Antibody variants against a Spiroplasma DUF1904 family protein

A loop asparagine just beyond a helix marked this site on the Spiroplasma DUF1904 family protein: both chains of the starting antibody Fv reached it. Every structure and binding outcome described here came from computation rather than experiment.

Target sequence: MPIFSFRGVPEEKVREYYNKVDEIGKLINANVKKIVFWFEPYKLIGDSRQENAILVKVDWIGRPLKQELLAKHIQENFSNYSDNIYVQFNEVNNFLYLNGVCVG

Starting Fv: VH: QVQLQQSGPRLVRPSQTLSLTCAISGDSVTNSVRGWNWIRQSPSRGLEWLGYTFYISRWNNDYAVSVKSRITVNPDTSRNQFTLQLNSVTPEDTALYYCARMFTGSRLDYWGQGTLVTVSS VL: QSALTQPASVSGSPGQSITISCTGTSSEPEYEMEASWYQQHPDKAPKVLLYYTDIRASGVSSRFSGSKSGNTASLTISGLQAEDQADYHCSSWTRDDSLVFGGGTKLTVL

This is the structural model for those sequences.
């Protein structure tokens, strides 16, 4: 289940990007019903060179041949809102449990 | 109504390139969330997906590991079709070749009628 | 190896239910199995029955249903009919972005 977490982006822009979920699903060969977006209203604390940075974290089982395509797709979508768009992939196993049952 | 019409030679000599064409009606090769696939079938190997092309922002391809070094799947937007090129064929490439549309959910929902290709000297 | 394993054959009588399994051979038992299922009659192209494990394709009878447990997907055909006699194939994506098919299952209706 690909889980996207968005920091440094207004909630409305995250909702607009979710309108492309069918396109994202095809791009990465994922079940669109299992694509999850989290909006994270966090504030960046640190170096002023990274002010207004966007961070998108993707937790997924990993698709090495697809990660650059997805990173570019995310960057293209948010390029008008920041000059500093970070996309980080975190490979996870398929041990996702819903109400005590493994659903993958 | 979507239809896929296959064409191409049915006999190819070993070491040559197998080339097949799939013409699309009722849809466009450039429509997003669609993949344009080649699959083959033989008694010994069953159904074998070879690869596809699809358009999202740019043209993309995925190919089966077993043929990745020899295969190319190309769109032809002006003729609304797509092609298979399989290089350096051997008798093991003898099979019934299908083209197919992949729609949402990775379902192969429209298939061509198939082309039996024999690789023999 | 990410091959999908199906039984070579199954049989049933009209009106019965049968189940065809499709098991991934990945070392990860929770490999994401989002199976599709295809019916193929002799001398015909395959026809999609199910995708996303349990979603019926347009025009497919509710007698066809799907489920998943671990790395095994299952196709169930209830109310078996003579026209259900065909080959059945499962398919799924690998982590290497290859679509793979199972070896196929011949269903005989007796």
């Amino acid at each position: 289940m690909p889980i996207f977490s968005f920091r440094g982006v207004p909630e409305e822009k995250v909702r607009e990007y979710y309108n492309k979920v069918d396109e994202i699903g095809k791009l990465i060969n994922a079940n669109v019903k299992k694509i999850v977006f989290w909006f994270e209203p966090y504030k960046l604390i640190g170096d002023s060179r990274q002010e207004n940075a966007i961070l998108v974290k993707v937790d997924w089982i990993g698709r090495p041949l697809k990660q650059e395509l997805l990173a570019k797709h995310i960057q293209e979508n948010f390029s008008n809102y920041s000059d500093n768009i970070y996309v980080q992939f975190n490979e996870v196993n398929n041990f996702l449990y819903l109400n005590g049952v493994c659903v993958g | 109504q979507v239809q896929l019409q296959q064409s191409g030679p049915r006999l190819v000599r070993p070491s040559q390139t197998l080339s097949l064409t799939c013409a699309i009606s009722g849809d466009s090769v450039t429509n997003s969330v669609r993949g344009w696939n080649w699959i083959r079938q033989s008694p010994s190997r069953g159904l074998e997906w070879l690869g596809y092309t699809f358009y999202i922002s740019r043209w993309n391809n995925d190919y089966a590991v077993s043929v990745k070094s020899r295969i190319t799947v190309n769109p032809d937007t002006s003729r609304n079709q797509f092609t298979l090129q399989l290089n350096s064929v051997t008798p093991e490439d003898t099979a019934l070749y299908y083209c197919a549309r992949m729609f949402t959910g990775s379902r192969l929902d429209y298939w061509g009628q198939g082309t039996l290709v024999t690789v023999s000297s | 190896q990410s091959a999908l394993t199906q039984p070579a054959s199954v049989s049933g009588s009209p009106g019965q239910s049968i189940t065809i399994s499709c098991t991934g051979t990945s070392s990860e038992p929770e490999y994401e199995m989002e199976a599709s299922w295809y019916q193929q009659h002799p001398d015909k192209a395959p026809k999609v029955l199910l995708y996303y494990t349990d979603i019926r394709a347009s025009g497919v009878s509710s007698r066809f249903s799907g489920s998943k447990s671990g790395n095994t997907a299952s196709l169930t055909i209830s109310g078996l009919q003579a026209e259900d006699q065909a080959d059945y194939h499962c398919s799924s994506w690998t982590r290497d972005d290859s679509l793979v098919f199972g070896g196929g299952t011949k269903l005989t209706v007796l």

Numbering is sequential along each chain and follows no antibody scheme. Antibody residues are labelled heavy or light, and other numbered residues belong to the target.

That asparagine, Asn29, initially formed a hydrogen bond with heavy Tyr52 and lay against light Trp93. The heavy chain covered the preceding helix at Asp22, Glu23, Lys26 and Leu27, while the light chain followed the loop through Asn31, Val32 and Lys34. Each variant was compared with the parent sequence, meaning the best design up to that point.

Variant 1. Heavy p.Asn60His, in CDR-H2, left predicted affinity essentially unchanged. The asparagine had only grazed target Leu69, and the larger histidine brushed both Leu27 and Leu69. Neither polar side chain appeared to bury much of this hydrophobic helical surface, and the parent sequence was retained.

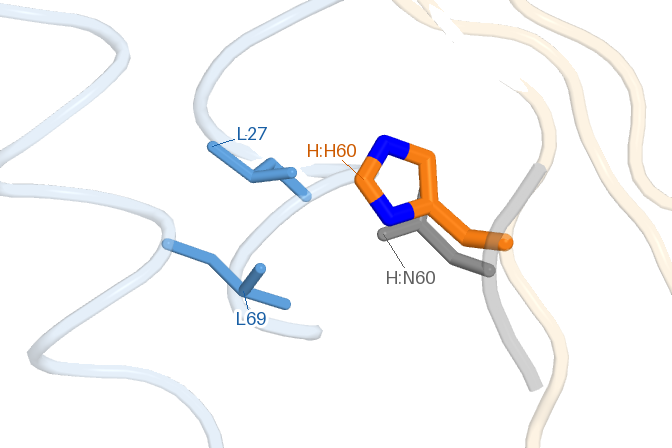
Heavy p.Asn60His is shown near target Leu27 and Leu69, with the old side chain gray, the new one orange and target residues blue. The close-ups each come from a single predicted structure, whose polar contacts are dashed; some don't hold up in repeat predictions, and the text doesn't count them.

Variant 2. Light p.Tyr31Glu, in CDR-L1, ranked level with the parent sequence and was not kept. The tyrosine's faint touch on target Asn94 disappeared, and the glutamate found no lasting partner. Elsewhere, light Arg95 gained a hydrogen bond to the backbone of Gly62. In this pose the ring apparently had little to lose.

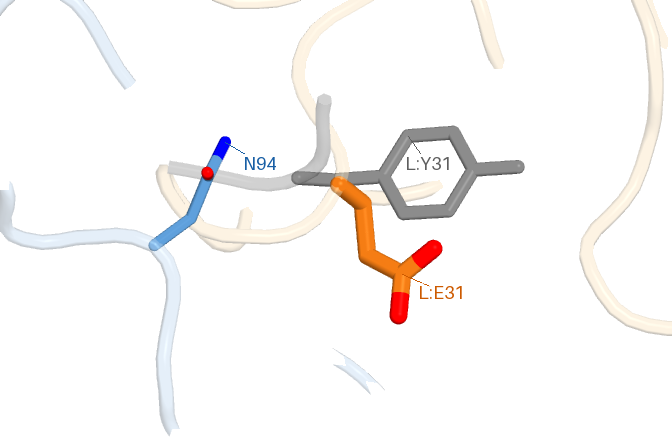
Light p.Tyr31Glu is shown beside target Asn94.

Variant 3. With heavy p.Gly105Ser, in CDR-H3, predicted affinity increased greatly. Glycine had made no persistent contact, whereas serine rested against Asn29 and hydrogen-bonded to the backbone of Ala30. Heavy Ser32 and heavy Val33 also settled against Glu23, the former with a hydrogen bond. A small polar side chain can approach exposed loop backbone closely, which probably helped seat the heavy chain. This variant became the parent sequence.

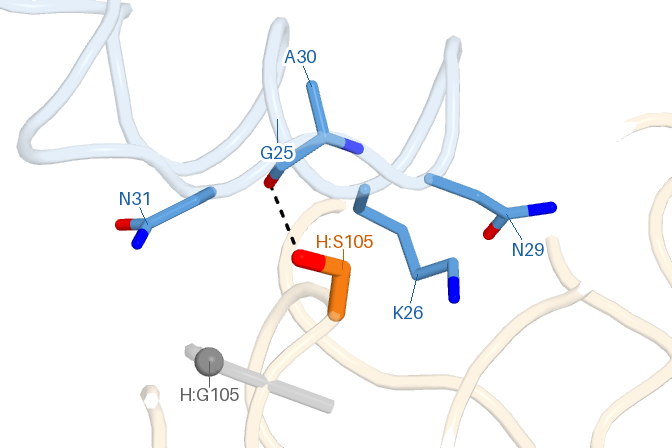
Heavy p.Gly105Ser is shown with target Lys26, Asn29, Ala30 and Asn31, the old binder overlaid on the new pose.

Variant 4. Heavy p.Arg58Phe, in CDR-H2, came out behind in the prediction. In the parent sequence's model, the arginine lay near the similarly charged Lys72. Phenylalanine removed that pairing and leaned on Leu69, while heavy Tyr52 gained a hydrogen bond to Lys26 and light Glu30 met Asn94. However, heavy Asp62 lost its hydrogen bond to Asn29, which may have outweighed these gains. Phenylalanine also could not form the salt bridge to Glu76 seen in the starting design. Arginine stayed.

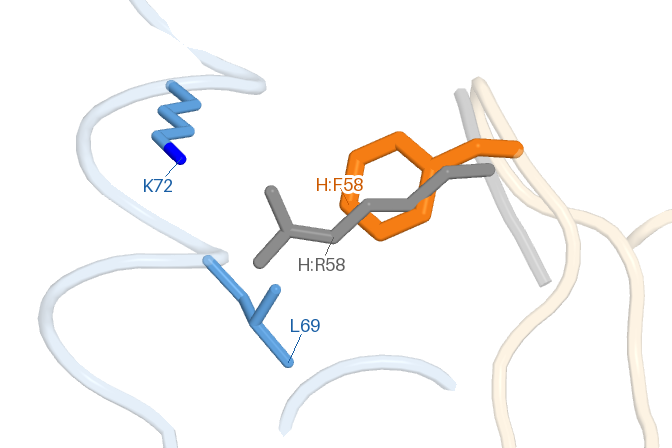
Heavy p.Arg58Phe is shown near target Leu69 and Lys72.

Variant 5. The predicted effect of light p.Tyr31Leu was negative. In this parent sequence the tyrosine lay against Asn94 and Gly104, and the shorter leucine held neither. Light Tyr52 also lost contact with Lys33, although Arg63 gained a hydrogen bond with the light Thr94 backbone and a salt bridge with light Asp97. Removing the ring plausibly cost more in a pose where it was engaged, and the edit was dropped.

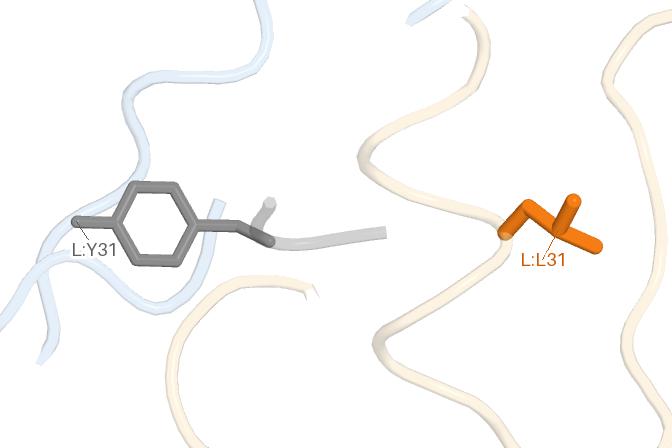
Light p.Tyr31Leu is shown with the old binder overlaid on the new pose and no target residue near enough to draw.

Variant 6. Light p.Arg95Gln, in CDR-L3, ranked lower and was set aside. Arginine had hydrogen-bonded to the backbones of Ile61 and Gly62 and formed a salt bridge with Glu91 on a strand. Glutamine, shorter and neutral, merely skimmed Ile61, suggesting that reach and charge mattered here. Heavy Tyr52 gained a hydrogen bond to Lys26, but heavy Asp62 lost its bond to Asn29 and light Tyr52 slipped off Lys33.

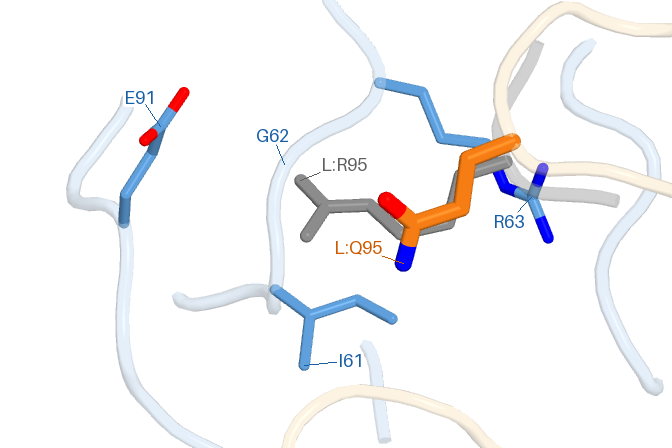
Light p.Arg95Gln is shown with target Ile61, Gly62, Arg63 and Glu91.

Variant 7. Heavy p.Ser105Thr decreased predicted affinity. Threonine preserved the contacts with Asn29 and the Ala30 backbone and added one with Lys26, while light Asp97 paired with Arg63. Yet heavy Asp62 lost its hydrogen bond to Asn29, and light Tyr52 lost its hold on Lys33 and the Val32 backbone. The extra methyl group may have shifted how the whole target loop sat between the chains. Serine remained.

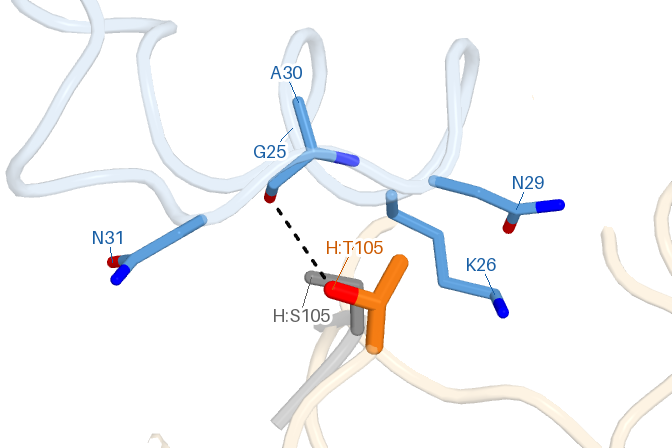
Heavy p.Ser105Thr is shown among target Gly25, Lys26, Asn29, Ala30 and Asn31.

Variant 8. For heavy p.Thr104Ile, in CDR-H3, the predicted effect was neutral. Isoleucine gave up the threonine hydroxyl's hydrogen bonds to the Asp22 and Lys26 backbones, but kept its own backbone bond to Lys26 and nestled against both residues. Heavy Val33 lost contact with Glu23, and light Tyr52 lost its bond to Val32. Added nonpolar contact perhaps balanced these losses. The parent sequence stood.

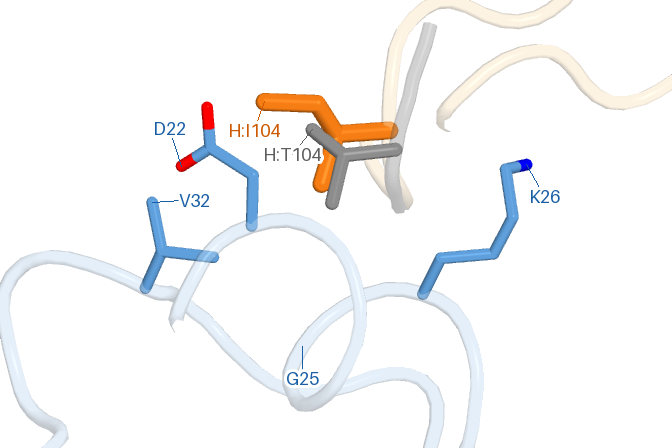
Heavy p.Thr104Ile is shown with target Asp22, Gly25, Lys26 and Val32.

Variant 9. Light p.Glu34Asp, in CDR-L1, came out ahead in the prediction and was carried forward. Both acids lay against Asn31, hydrogen-bonded to it and formed a salt bridge with target Lys34, so the contacts alone did not explain the gain. One possibility is that aspartate, a methylene shorter, held the same partners with less flexibility to surrender.

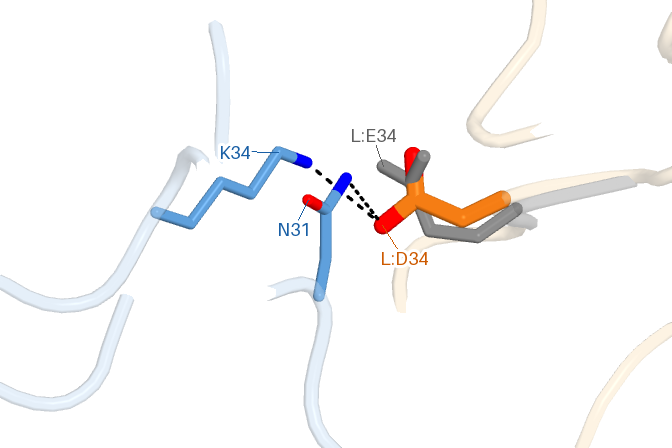
Light p.Glu34Asp is shown beside target Asn31 and Lys34.

Variant 10. Heavy p.Tyr52Asn, in CDR-H2, ranked higher and entered the parent sequence. Tyrosine had pressed against Lys26 and hydrogen-bonded to Asn29, whereas asparagine only brushed Lys26. The backbone of heavy Thr104 also lost its bond to Lys26. These losses did not account for the result, although a smaller residue might have eased crowding against the helix.

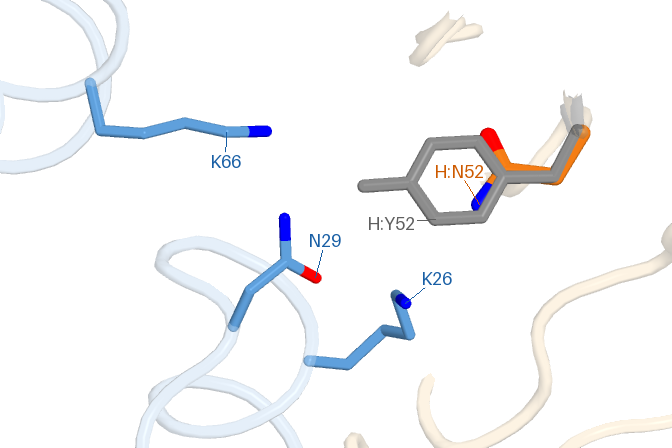
Heavy p.Tyr52Asn is shown with target Lys26, Asn29 and Lys66.

Variant 11. Light p.Tyr31Trp made no appreciable difference to the prediction. In the updated parent sequence, the tyrosine no longer had a consistent target partner, and tryptophan just reached Asn94. A larger ring apparently offered little where it found so little surface to cover, and it was not adopted.

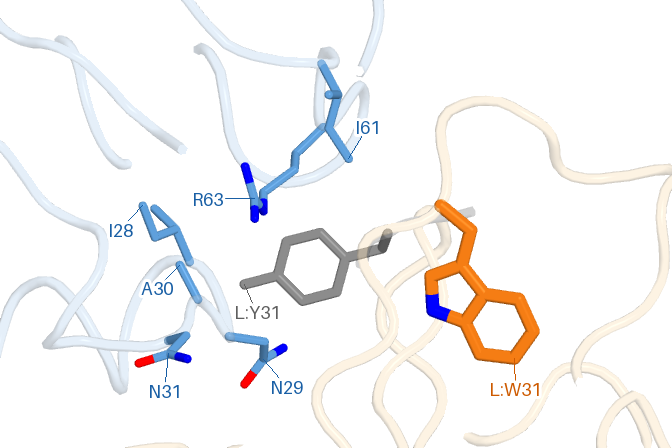
Light p.Tyr31Trp is shown with target Asn29, Asn31, Ile61 and Arg63.

Variant 12. After light p.Asp97Glu, in CDR-L3, predicted affinity held steady. Either acid hydrogen-bonded to Asn29 and lay along Lys66, and the longer glutamate also reached Leu65. The shared carboxylate seemed to do the useful work, with no evident benefit from the extra reach. Aspartate was retained.

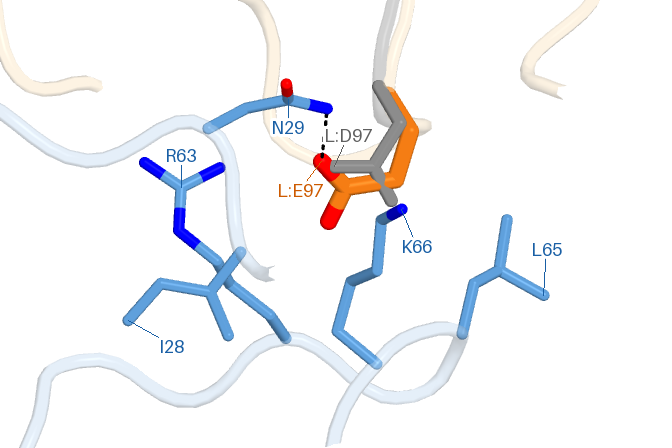
Light p.Asp97Glu is shown near target Asn29, Arg63, Leu65 and Lys66.

Variant 13. Light p.Glu32Leu, in CDR-L1, came out roughly even and was not carried forward. The glutamate's salt bridge to target Lys34 vanished, and leucine made no sustained contact in its place. That bridge may have been dispensable because light Asp34 already paired with the same lysine.

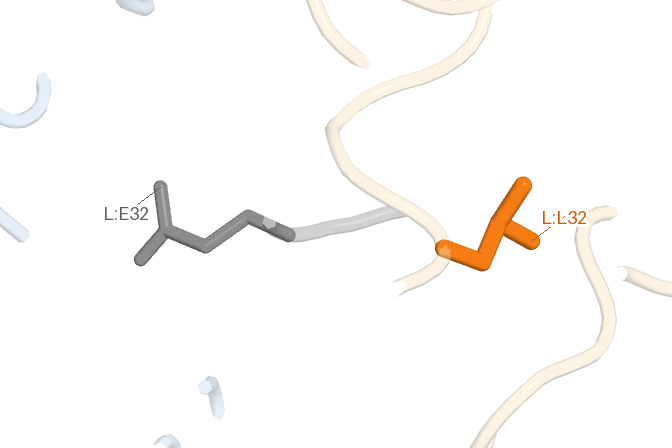
Light p.Glu32Leu is shown with the old binder superimposed on the new pose and no target residue within drawing range.

Variant 14. Heavy p.Ser32Arg, in CDR-H1, ranked alongside the parent sequence, which was kept. Serine had fitted against Glu23 with a hydrogen bond, and arginine replaced this with a salt bridge. Charged groups pay to shed water and long side chains pay to become ordered, so the exchange may have brought no net benefit.

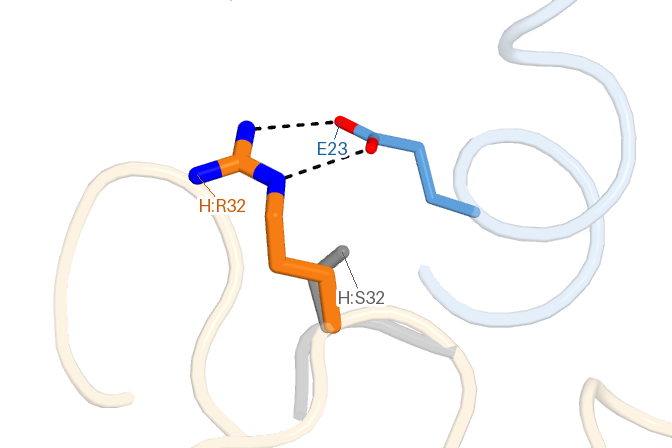
Heavy p.Ser32Arg is shown beside target Glu23.

Variant 15. Light p.Glu30Gly, in CDR-L1, had a negligible predicted effect. Glutamate had made only glancing contact with Ile61 and Asn94, and glycine still grazed Asn94. Tolerance of losing the entire side chain suggested that it contributed little to this interface. The parent sequence was unchanged.

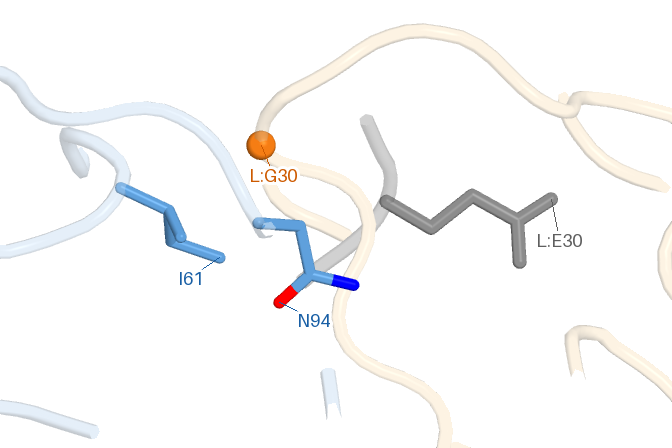
Light p.Glu30Gly is shown with target Ile61 and Asn94, the old binder overlaid on the new pose.

Variant 16. Light p.Glu32Asp ranked neither clearly higher nor lower and was passed over. The shorter acid lost the salt bridge to target Lys34 and instead lightly touched Ile61 and Asn94, while light Pro29 came against Asn94. As with leucine here, the result implied that this bridge was optional.

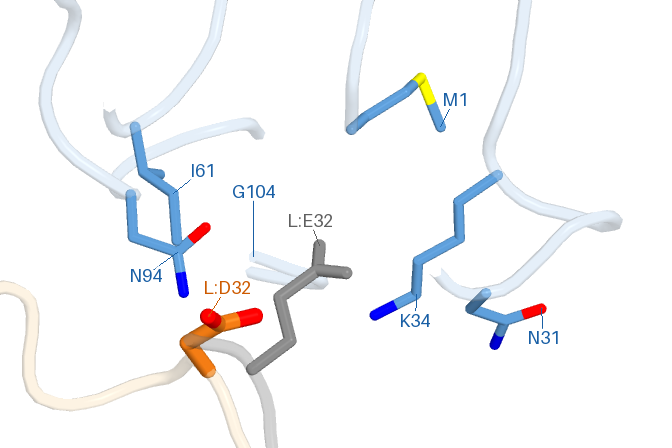
Light p.Glu32Asp is shown with target Asn31, Lys34, Ile61 and Asn94.

Variant 17. With heavy p.Ile56Tyr, in CDR-H2, predicted affinity decreased. Isoleucine had fitted against Glu23, Lys26 and Leu27. Tyrosine kept Glu23 and Leu27 but left Lys26, extending to His73 and Glu76 and hydrogen-bonding to the latter. Glu76 in turn lost its hydrogen bond with heavy Ser57 and its salt bridge with heavy Arg58, and light Arg95 lost its bond to Gly62. The bulky ring probably displaced more useful interactions than it supplied, and isoleucine stayed.

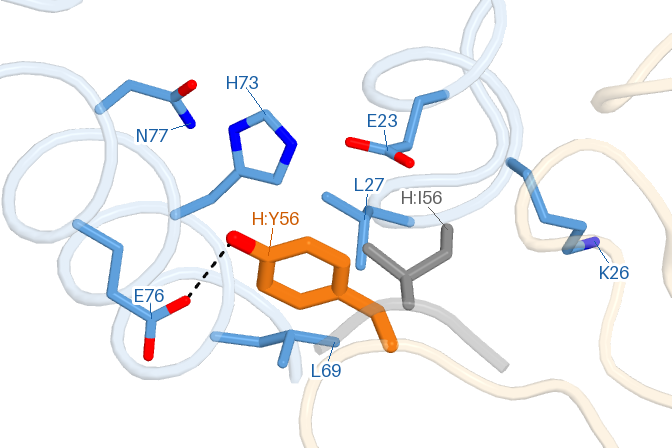
Heavy p.Ile56Tyr is shown among target Glu23, Lys26, Leu27, His73 and Glu76.

Variant 18. Light p.Tyr31Asp left the ranking much as it was and was not taken up. The tyrosine had no stable contact to forfeit, aspartate only skimmed Asn94, and the light Glu30 backbone gained a hydrogen bond to Asn94. This fitted the idea that replacing the ring mattered only when the pose brought it firmly against the target.

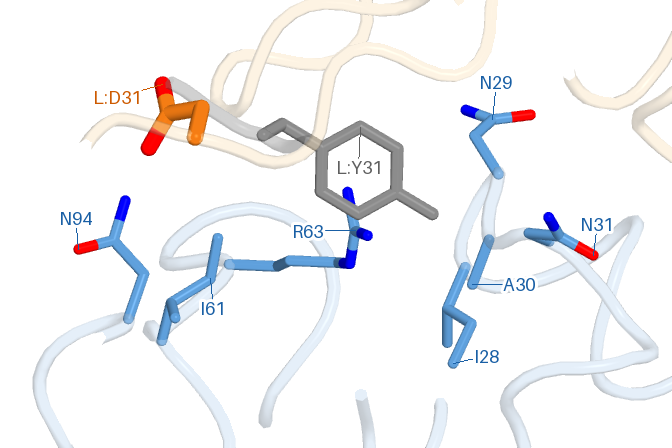
Light p.Tyr31Asp is shown with target Asn29, Asn31, Ile61, Arg63 and Asn94.

The best design overall was variant 10, which combined heavy p.Tyr52Asn/p.Gly105Ser with light p.Glu34Asp. It ranked far higher than the starting Fv, and its interface was predicted with confidence.

Final Fv: VH: QVQLQQSGPRLVRPSQTLSLTCAISGDSVTNSVRGWNWIRQSPSRGLEWLGNTFYISRWNNDYAVSVKSRITVNPDTSRNQFTLQLNSVTPEDTALYYCARMFTSSRLDYWGQGTLVTVSS VL: QSALTQPASVSGSPGQSITISCTGTSSEPEYEMDASWYQQHPDKAPKVLLYYTDIRASGVSSRFSGSKSGNTASLTISGLQAEDQADYHCSSWTRDDSLVFGGGTKLTVL

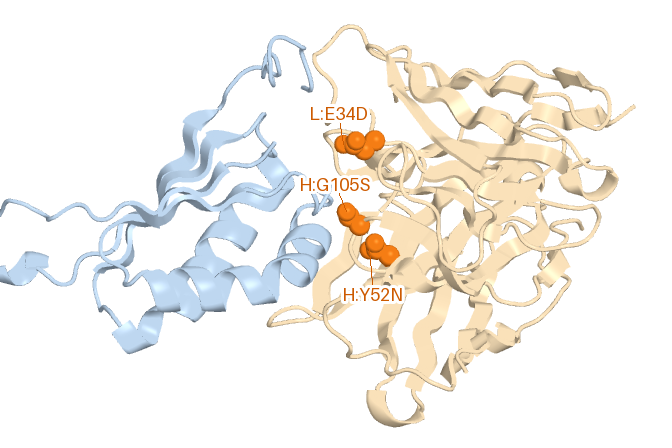
The whole final complex is shown with the target pale blue, the binder pale orange and side chains that differ from the start as orange spheres.

Against this target, the predictions favored compact polar side chains around the loop from Asn29 to Lys34. Serine at heavy 105 gave the largest gain, apparently by reaching the Ala30 backbone without threonine's bulk. Aspartate was preferred to glutamate at light 34, facing target Asn31 and Lys34, and asparagine to tyrosine at heavy 52, though neither preference had a clear explanation in the contacts. Heavy Asp62, light Tyr52, light Trp93 and an acid at light 97 completed the modelled grip on this loop.

Along the helix from Asp22 to Leu27, the favored design used the hydrophobic heavy Val33, heavy Phe54 and heavy Ile56, with heavy Thr104 alongside. Farther out, the predictions favored long, positive side chains: heavy Arg58 facing Glu76, and light Arg95 spanning Glu91 and the backbones of Ile61 and Gly62.

The predictions argued against branching at heavy 105, tyrosine at heavy 56, and the neutral replacements tried for either arginine. Edits at light 30 to 32 offered no gain, and leucine at light 31 fell behind when the tyrosine there was engaged. Several variants added a local contact yet ranked lower while neighboring bonds disappeared, so a new contact was best judged together with its predicted effects across the interface.